# Reading nanobody substitutions against a DUF2087 protein

The target is a DUF2087 domain-containing protein from Alphaproteobacteria, and the sequence used may be just one domain of it. The site spans helices, a strand and a loop, and mixes aromatic and aliphatic side chains with several arginines.

Target sequence: MREKLKQWVLQAVDHRGGKASIVDVARHIWAEHEAELKSAGDLFYTWQYDMRWAAQKLRDDGILAIDRNRHWVRAR

Starting nanobody (VHH): QVQLVESGGGLVQPGGRLRLSCAASGFTGPPIEMQWYRQSPGTERELVAAIFIPTGTTDYGDSVKGRFTISRDNAKTTVYLEMNSLKPEDTATYYCSAEEFLTEYWGRGTQVTVSS

Predicted structure:
């Protein structure tokens, strides 16, 4: 569910003050949505790959950026 | 259990070349992503290169684009950093890192010194 992952990435980054490492985003998503991820069929096995794809779409749209230490940062 | 071991660092003249290796062991499967970072004393750590293991997709820090290449072996347990056209500003401790399910692992670093 790729649109959900975009929302979850943004929520994770925002909860961390607008800047978060990729691993910290993944930990936040798991902490908030573990039950949904476990019940999601193939997404359970692929969600970290799909999360990175979702973040790239957000970067393409200018919503998210990446800094020199490879943290995702709100661009707007 | 999980270990990342860097090797290949050393002293080299400006314009020279080095190849770093990072051997990963103790993972139950291939990591999701492996990276090279570097840090000089008094500075923040910065990304040098990253490789997304399933697809081989790479990313690079702006200061090394076109000079450094990250790659992986066929078994996806070792990553390499080919460093060409080295400059004094590339002097740093280079760290390998890897991500497995929600956990980030780091090696102890290898020193690269670029000096006349």
């Amino acid at each position: 569910m790729r649109e959900k992952l975009k929302q979850w990435v943004l929520q994770a980054v925002d909860h961390r003050g607008g800047k978060a490492s990729i691993v910290d985003v993944a930990r936040h998503i798991w902490a908030e949505h573990e039950a949904e991820l476990k019940s999601a069929g193939d997404l359970f096995y692929t969600w970290q790959y799909d999360m990175r794809w979702a973040a790239q779409k957000l970067r393409d749209d200018g919503i998210l950026a990446i800094d020199r230490n490879r943290h995702w940062v709100r661009a707007r | 259990q999980v270990q990342l071991v860097e090797s290949g660092g050393g002293l080299v003249q400006p314009g020279g070349r080095l190849r770093l290796s990072c051997a990963a062991s103790g993972f139950t499967g291939p990591p999701i992503e492996m990276q090279w970072y570097r840090q000089s004393p008094g500075t923040e750590r910065e990304l040098v290169a990253a490789i997304f293991i399933p697809t081989g997709t790479t990313d690079y820090g702006d200061s090394v684009k076109g000079r450094f290449t990250i790659s992986r072996d066929n078994a996806k347990t070792t990553v390499y950093l080919e460093m060409n056209s080295l400059k004094p500003e590339d002097t740093a401790t280079y760290y390998c890192s890897a991500e497995e399910f929600l956990t980030e692992y780091w090696g102890r670093g290898t020193q690269v010194t670029v000096s006349s």

Numbering runs sequentially along each chain and follows no antibody scheme. All structures and effects on binding here are computed, not measured, and reflect how a structure prediction model rates the interface.

In the starting complex, the binder's CDR3 lies against a helical patch formed by target V23, A26, R27, W30 and W47. CDR1 and CDR2 meet target Q48, Y49, R52 and R70, while the framework reaches target R68. Each mutant is compared with the parent, meaning the best design so far.

## L102F

Problem: What happens when leucine 102 in the binder's CDR3 becomes phenylalanine?

Solution: Predicted binding is much weaker. L102 nestles among target A26, R27, W30 and W47, with a backbone hydrogen bond to R27, whereas the mutant cannot be placed reliably. A rigid ring may be too bulky for this space, and leucine stays.

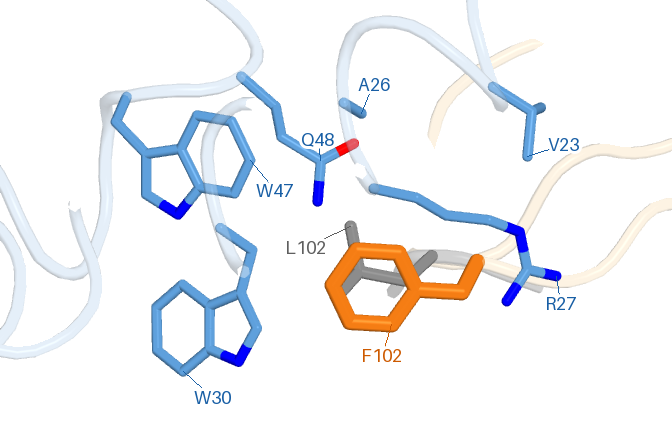
L102F is shown with the old side chain in gray, the new one in orange, and target residues including A26, R27, W30 and W47 in blue. Only one of the repeated predictions is pictured each time, with dashes for its possible hydrogen bonds; only those that persist from model to model count as bonds in the text.

## E99I

Problem: E99I trades a CDR3 carboxylate for a branched hydrocarbon. How does the mutant fare?

Solution: It comes out far ahead in the prediction and becomes the parent. E99 forms a salt bridge with target R52, while I99 rests against target V23, a suitably nonpolar partner.

Elsewhere, binder Q35 gains a hydrogen bond to target R70, F101 gains a backbone hydrogen bond to target Q48, and T55 replaces P54 against target Y49. Binder A50 loses touch with target R70. The benefit may come from this wider settling as well as the new hydrophobic contact.

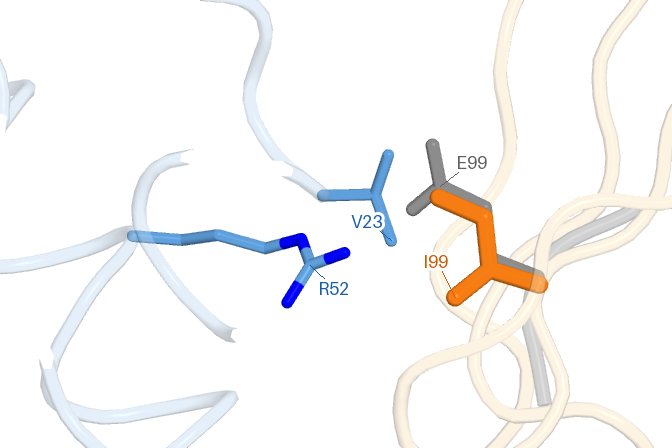
E99I is shown beside target V23 and R52.

## F101G

Problem: What follows when F101G removes a CDR3 side chain altogether?

Solution: The substitution is predicted to impair binding. Glycine keeps the backbone hydrogen bond to target Q48 but loses the ring's packing against target W30. That loss, perhaps with added loop flexibility, is the likely cost, and F101 remains.

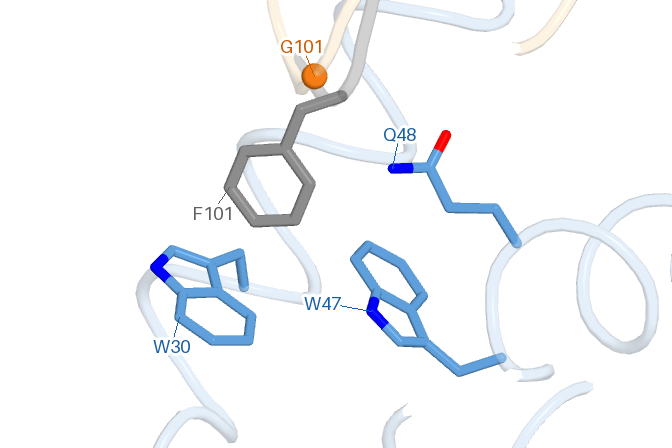
F101G appears with target W30, W47 and Q48.

## D59E

Problem: D59E lengthens an acidic CDR2 side chain by one methylene. Does that matter?

Solution: Predicted binding is improved, and E59 is carried forward. Binder D59 only grazes target R70, but glutamate forms salt bridges with both R59 and R70 of the target. The extra reach apparently brings the charge within pairing distance.

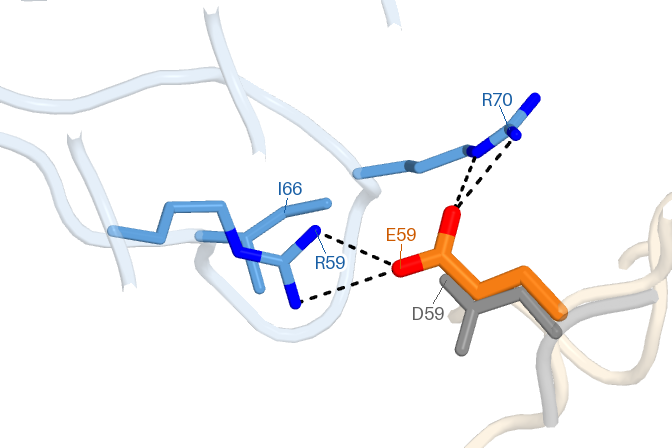
D59E is drawn with target R59, I66 and R70.

## E104T

Problem: How does a small, neutral threonine compare with glutamate at CDR3 position 104?

Solution: The mutant is inferior by the score and is set aside. E104 brushes target V23 and R27, while threonine keeps only the faint contact with V23. Even without a salt bridge, the acid may offer useful attraction to R27.

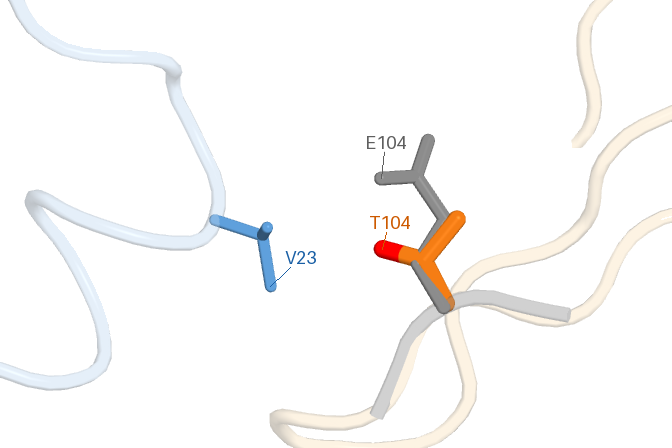
E104T is shown next to target V23.

## F101I

Problem: F101I swaps an aromatic CDR3 side chain for an aliphatic one. Which way does the prediction go?

Solution: Predicted binding is reduced, so F101 stays. The backbone hydrogen bond to target Q48 survives, but the contact with target W30 disappears, as it does with glycine. Hydrophobicity alone seems insufficient here.

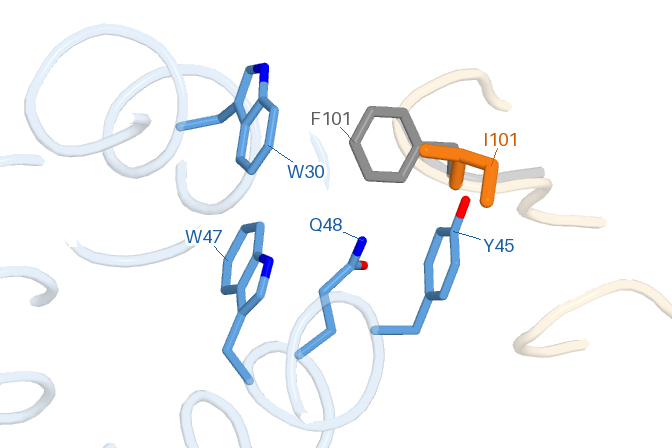
F101I appears among target W30, Y45, W47 and Q48.

## I32E

Problem: What is the effect of adding a negative charge to CDR1 through I32E?

Solution: Predicted binding is essentially unchanged, and the parent is kept. I32 skims target Q48, whereas E32 lies more fully against it, and binder E104 settles onto target V23. These added contacts bring no clear advantage, and the structure does not show why.

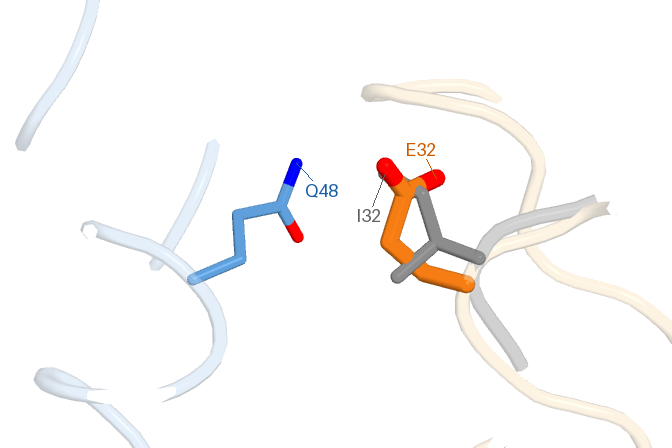
I32E is drawn beside target Q48.

## I99W

Problem: Suppose I99W puts the largest aromatic side chain into CDR3. What results?

Solution: The mutant falls far behind in the prediction. I99 sits against target V23, but with tryptophan the model finds no dependable arrangement of the complex. Crowding by the indole is a plausible cause, and isoleucine is retained.

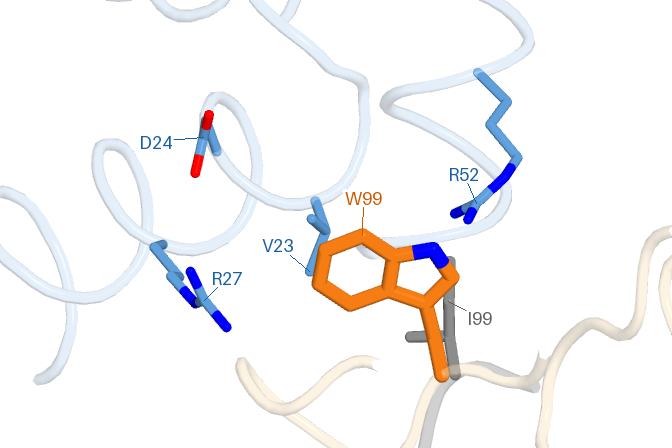
I99W is laid onto the parent's pose, with target V23, D24, R27 and R52.

## E59S

Problem: E59S puts a short hydroxyl side chain in CDR2. How does it compare with the acid?

Solution: Predicted binding is greatly reduced, and E59 stays. Serine has neither the charge nor the length for glutamate's salt bridges to target R59 and R70, and the mutant's placement becomes uncertain. Together with D59E, this suggests that both properties count.

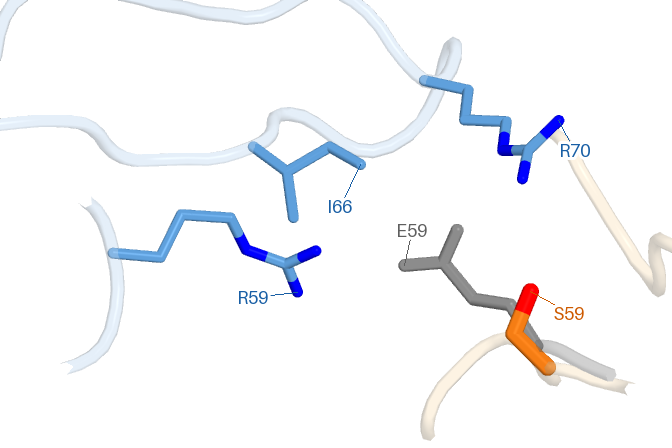
E59S is overlaid on the parent's pose near target R59, I66 and R70.

## E33Q

Problem: In CDR1, E33Q turns an acid into an amide of similar shape. What does that do?

Solution: It is predicted to impair binding severely and is dropped. E33 forms salt bridges with target R52 and R70, while the mutant yields no trustworthy complex. Since size hardly changes, the missing charge is the likely reason.

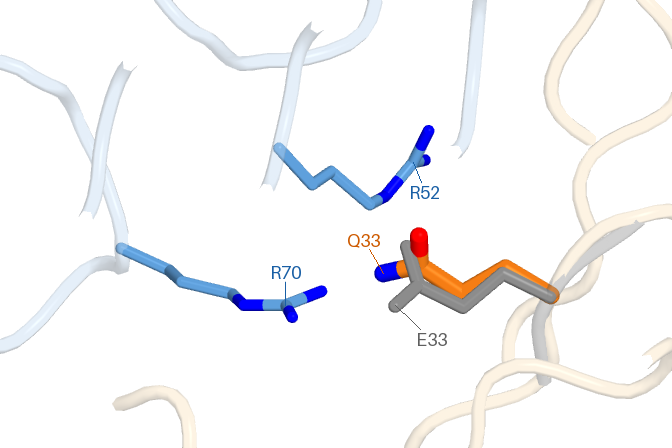
E33Q is superimposed on the parent's pose beside target R52 and R70.

## E104L

Problem: What if E104L makes this CDR3 position hydrophobic?

Solution: Predicted binding is weaker, so the parent stands. Leucine makes fuller contact with target V23 than glutamate does, but gives up the light touch on target R27. As with threonine, losing the charge may be the cost, and closer packing does not appear to repay it.

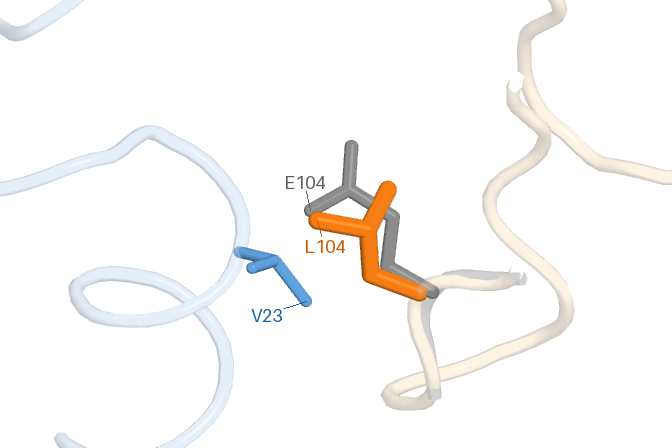
E104L is shown with target V23.

## E104D

Problem: E104D shortens the same side chain while keeping it acidic. Where does this mutant land?

Solution: It comes out about level in the prediction, and E104 is kept. Aspartate rests on target V23 and, like leucine, lacks glutamate's slight contact with target R27. Because only the acidic replacement holds its ground, longer-range attraction to the basic target probably matters more than direct contact.

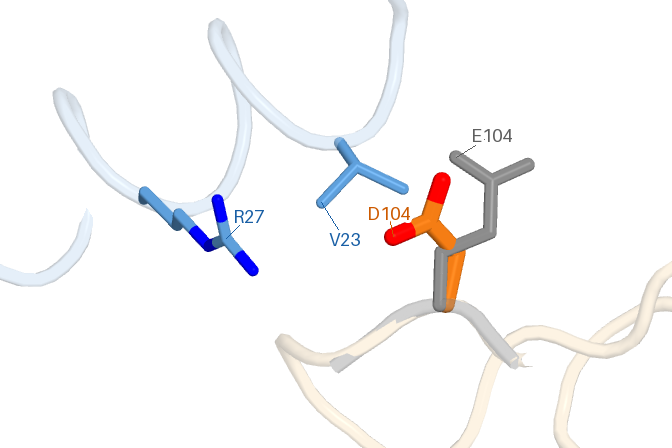
E104D appears alongside target V23 and R27.

## E33M

Problem: How does the binder respond when E33M places a flexible, nonpolar chain in CDR1?

Solution: The mutant is far inferior by the score and is discarded. Methionine lies against target Y49 and R52, but the salt bridges to target R52 and R70 are gone, and the binder shifts.

In the framework, E44 gains a salt bridge with target R59 and packing against target I66, while R45 makes a backbone hydrogen bond to target R59. Binder Q35 and Y37 lose their contacts with target R70, and E46 stops packing against target R68. The new contacts apparently cannot replace a charged anchor at position 33.

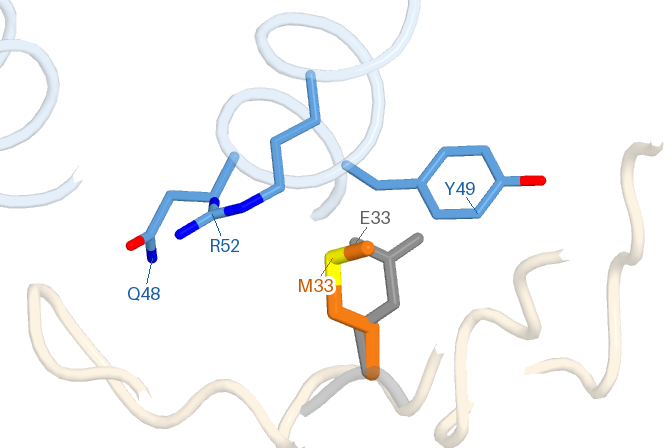
E33M is shown with the old binder laid onto the new pose, near target Q48, Y49 and R52.

## Q35K

Problem: Q35K replaces a CDR1 amide with an amine. What is the outcome?

Solution: Predicted binding is far weaker, and Q35 remains. Glutamine hydrogen-bonds to target R70, whereas the lysine mutant has no convincing docked position. A positively charged lysine cannot accept a hydrogen bond from arginine and probably repels it.

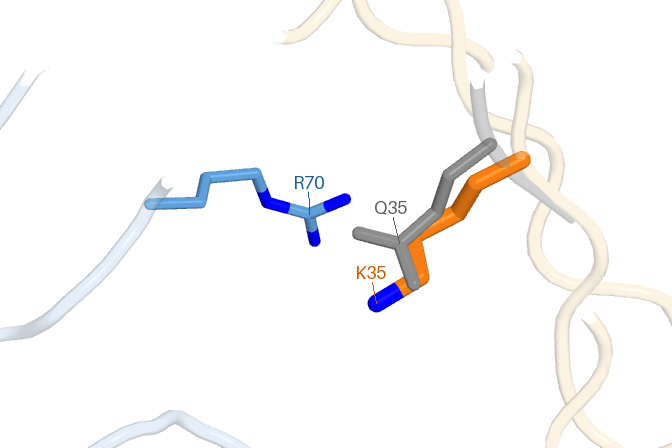
Q35K is drawn next to target R70.

## F52Q

Problem: F52Q exchanges a CDR2 aromatic ring for a polar amide. Does it help, hurt or make no difference?

Solution: Predicted binding is stronger, and this mutant becomes the parent. Binder F52 touches target Y49 and R52, while Q52 keeps only the arginine contact. Binder I32 and P54 now meet target Y49, and T55 leaves it. The slimmer side chain may let its neighbours fit around the tyrosine more comfortably.

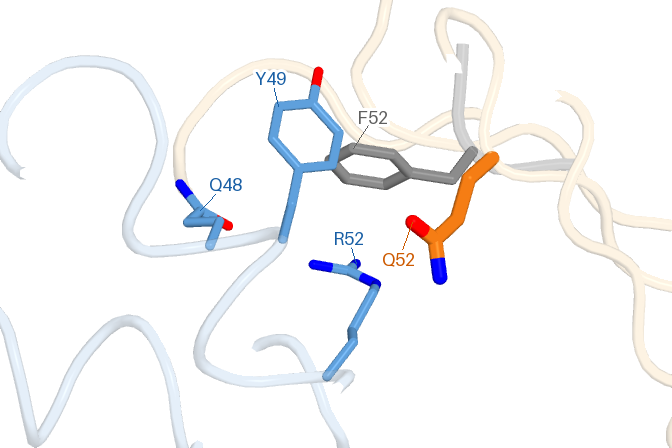
F52Q appears with target Q48, Y49 and R52.

## T55I

Problem: What comes of making CDR2 more hydrophobic with T55I?

Solution: Predicted binding is about the same, so T55 is retained. In this parent's setting, neither threonine nor isoleucine makes a lasting contact with the target, which probably explains the indifference.

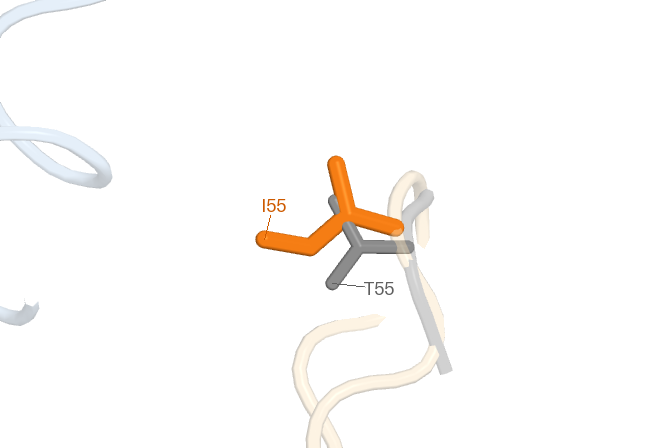
T55I is shown with no target residue close enough to be drawn.

## I99Y

Problem: I99Y gives CDR3 a ring bearing a hydroxyl. How does it compare with isoleucine?

Solution: It comes out far behind in the prediction, and I99 stays. Tyrosine keeps the contact with target V23, adds packing against target Q48 and R52, and hydrogen-bonds to Q48. The contacts alone do not explain the decline, though the tryptophan result suggests that large rings fit poorly here.

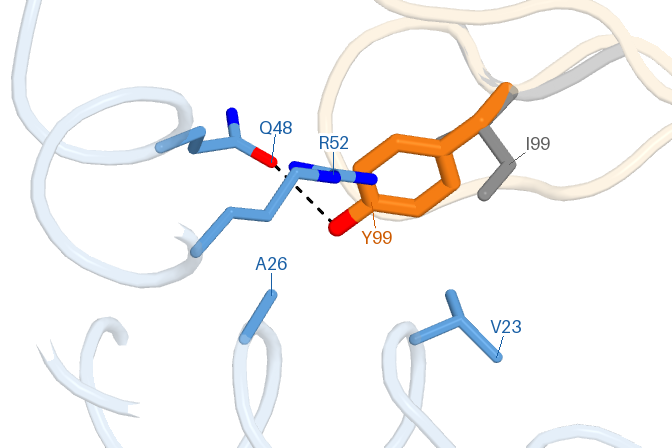
I99Y is drawn among target V23, A26, Q48 and R52.

## F101L

Problem: How does leucine fare in place of phenylalanine at CDR3 position 101?

Solution: F101L is predicted to weaken binding and is not adopted. Leucine preserves the backbone hydrogen bond to target Q48 but loses the packing against target W30. Glycine and isoleucine show the same pattern, which points to the reach and flat face of the ring.

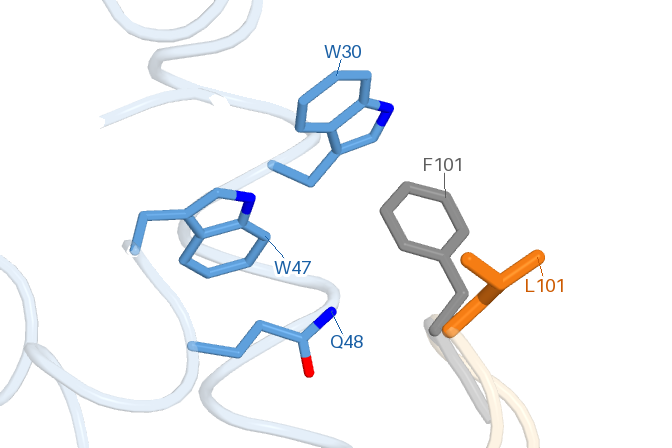
F101L is shown beside target W30, W47 and Q48.

## E99I, D59E and F52Q together

The best design overall carries these three substitutions. Its predicted binding is much stronger than that of the starting nanobody, and its interface is modelled with confidence.

Final sequence: QVQLVESGGGLVQPGGRLRLSCAASGFTGPPIEMQWYRQSPGTERELVAAIQIPTGTTEYGDSVKGRFTISRDNAKTTVYLEMNSLKPEDTATYYCSAIEFLTEYWGRGTQVTVSS

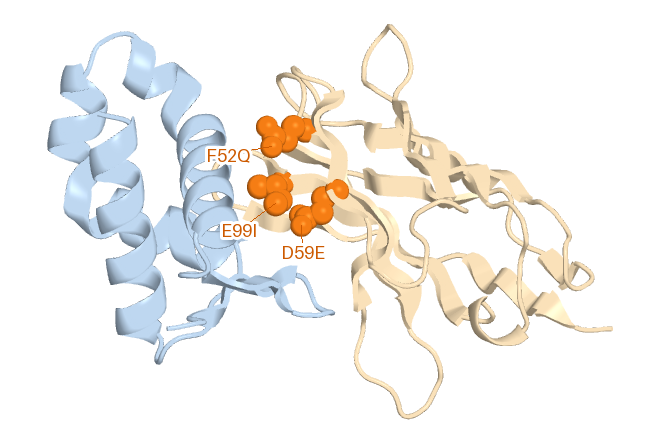
The whole final complex has the target in pale blue and the binder in pale orange, with the side chains from F52Q, D59E and E99I as orange spheres.

## What this target wants from a binder

The predictions favor acids that reach the target's arginines. Binder E33 pairs with target R52 and R70, and binder E59 with target R59 and R70. Target R70 also receives a hydrogen bond from binder Q35 and packing from framework Y37 and L47. Nearby, binder R45 meets target N69, and E46 and L47 hold target R68, although no mutant tests these framework residues.

On the helical patch, the predictions favor nonpolar side chains of particular shapes: isoleucine at 99 against target V23, phenylalanine at 101 against target W30, and leucine at 102 among target A26, R27, W30 and W47. Either acid serves at binder position 104, and glutamine is preferred to phenylalanine at 52. Binder positions 32 and 55 each tolerate the one substitution tried.

The changes to avoid, by these predictions, are removing the charge at binder 33, 59 or 104, placing lysine at 35, putting aromatic rings at 99 or 102, and taking the ring away from 101. Well-placed charge and a side chain of fitting size appear to count for more than extra contacts.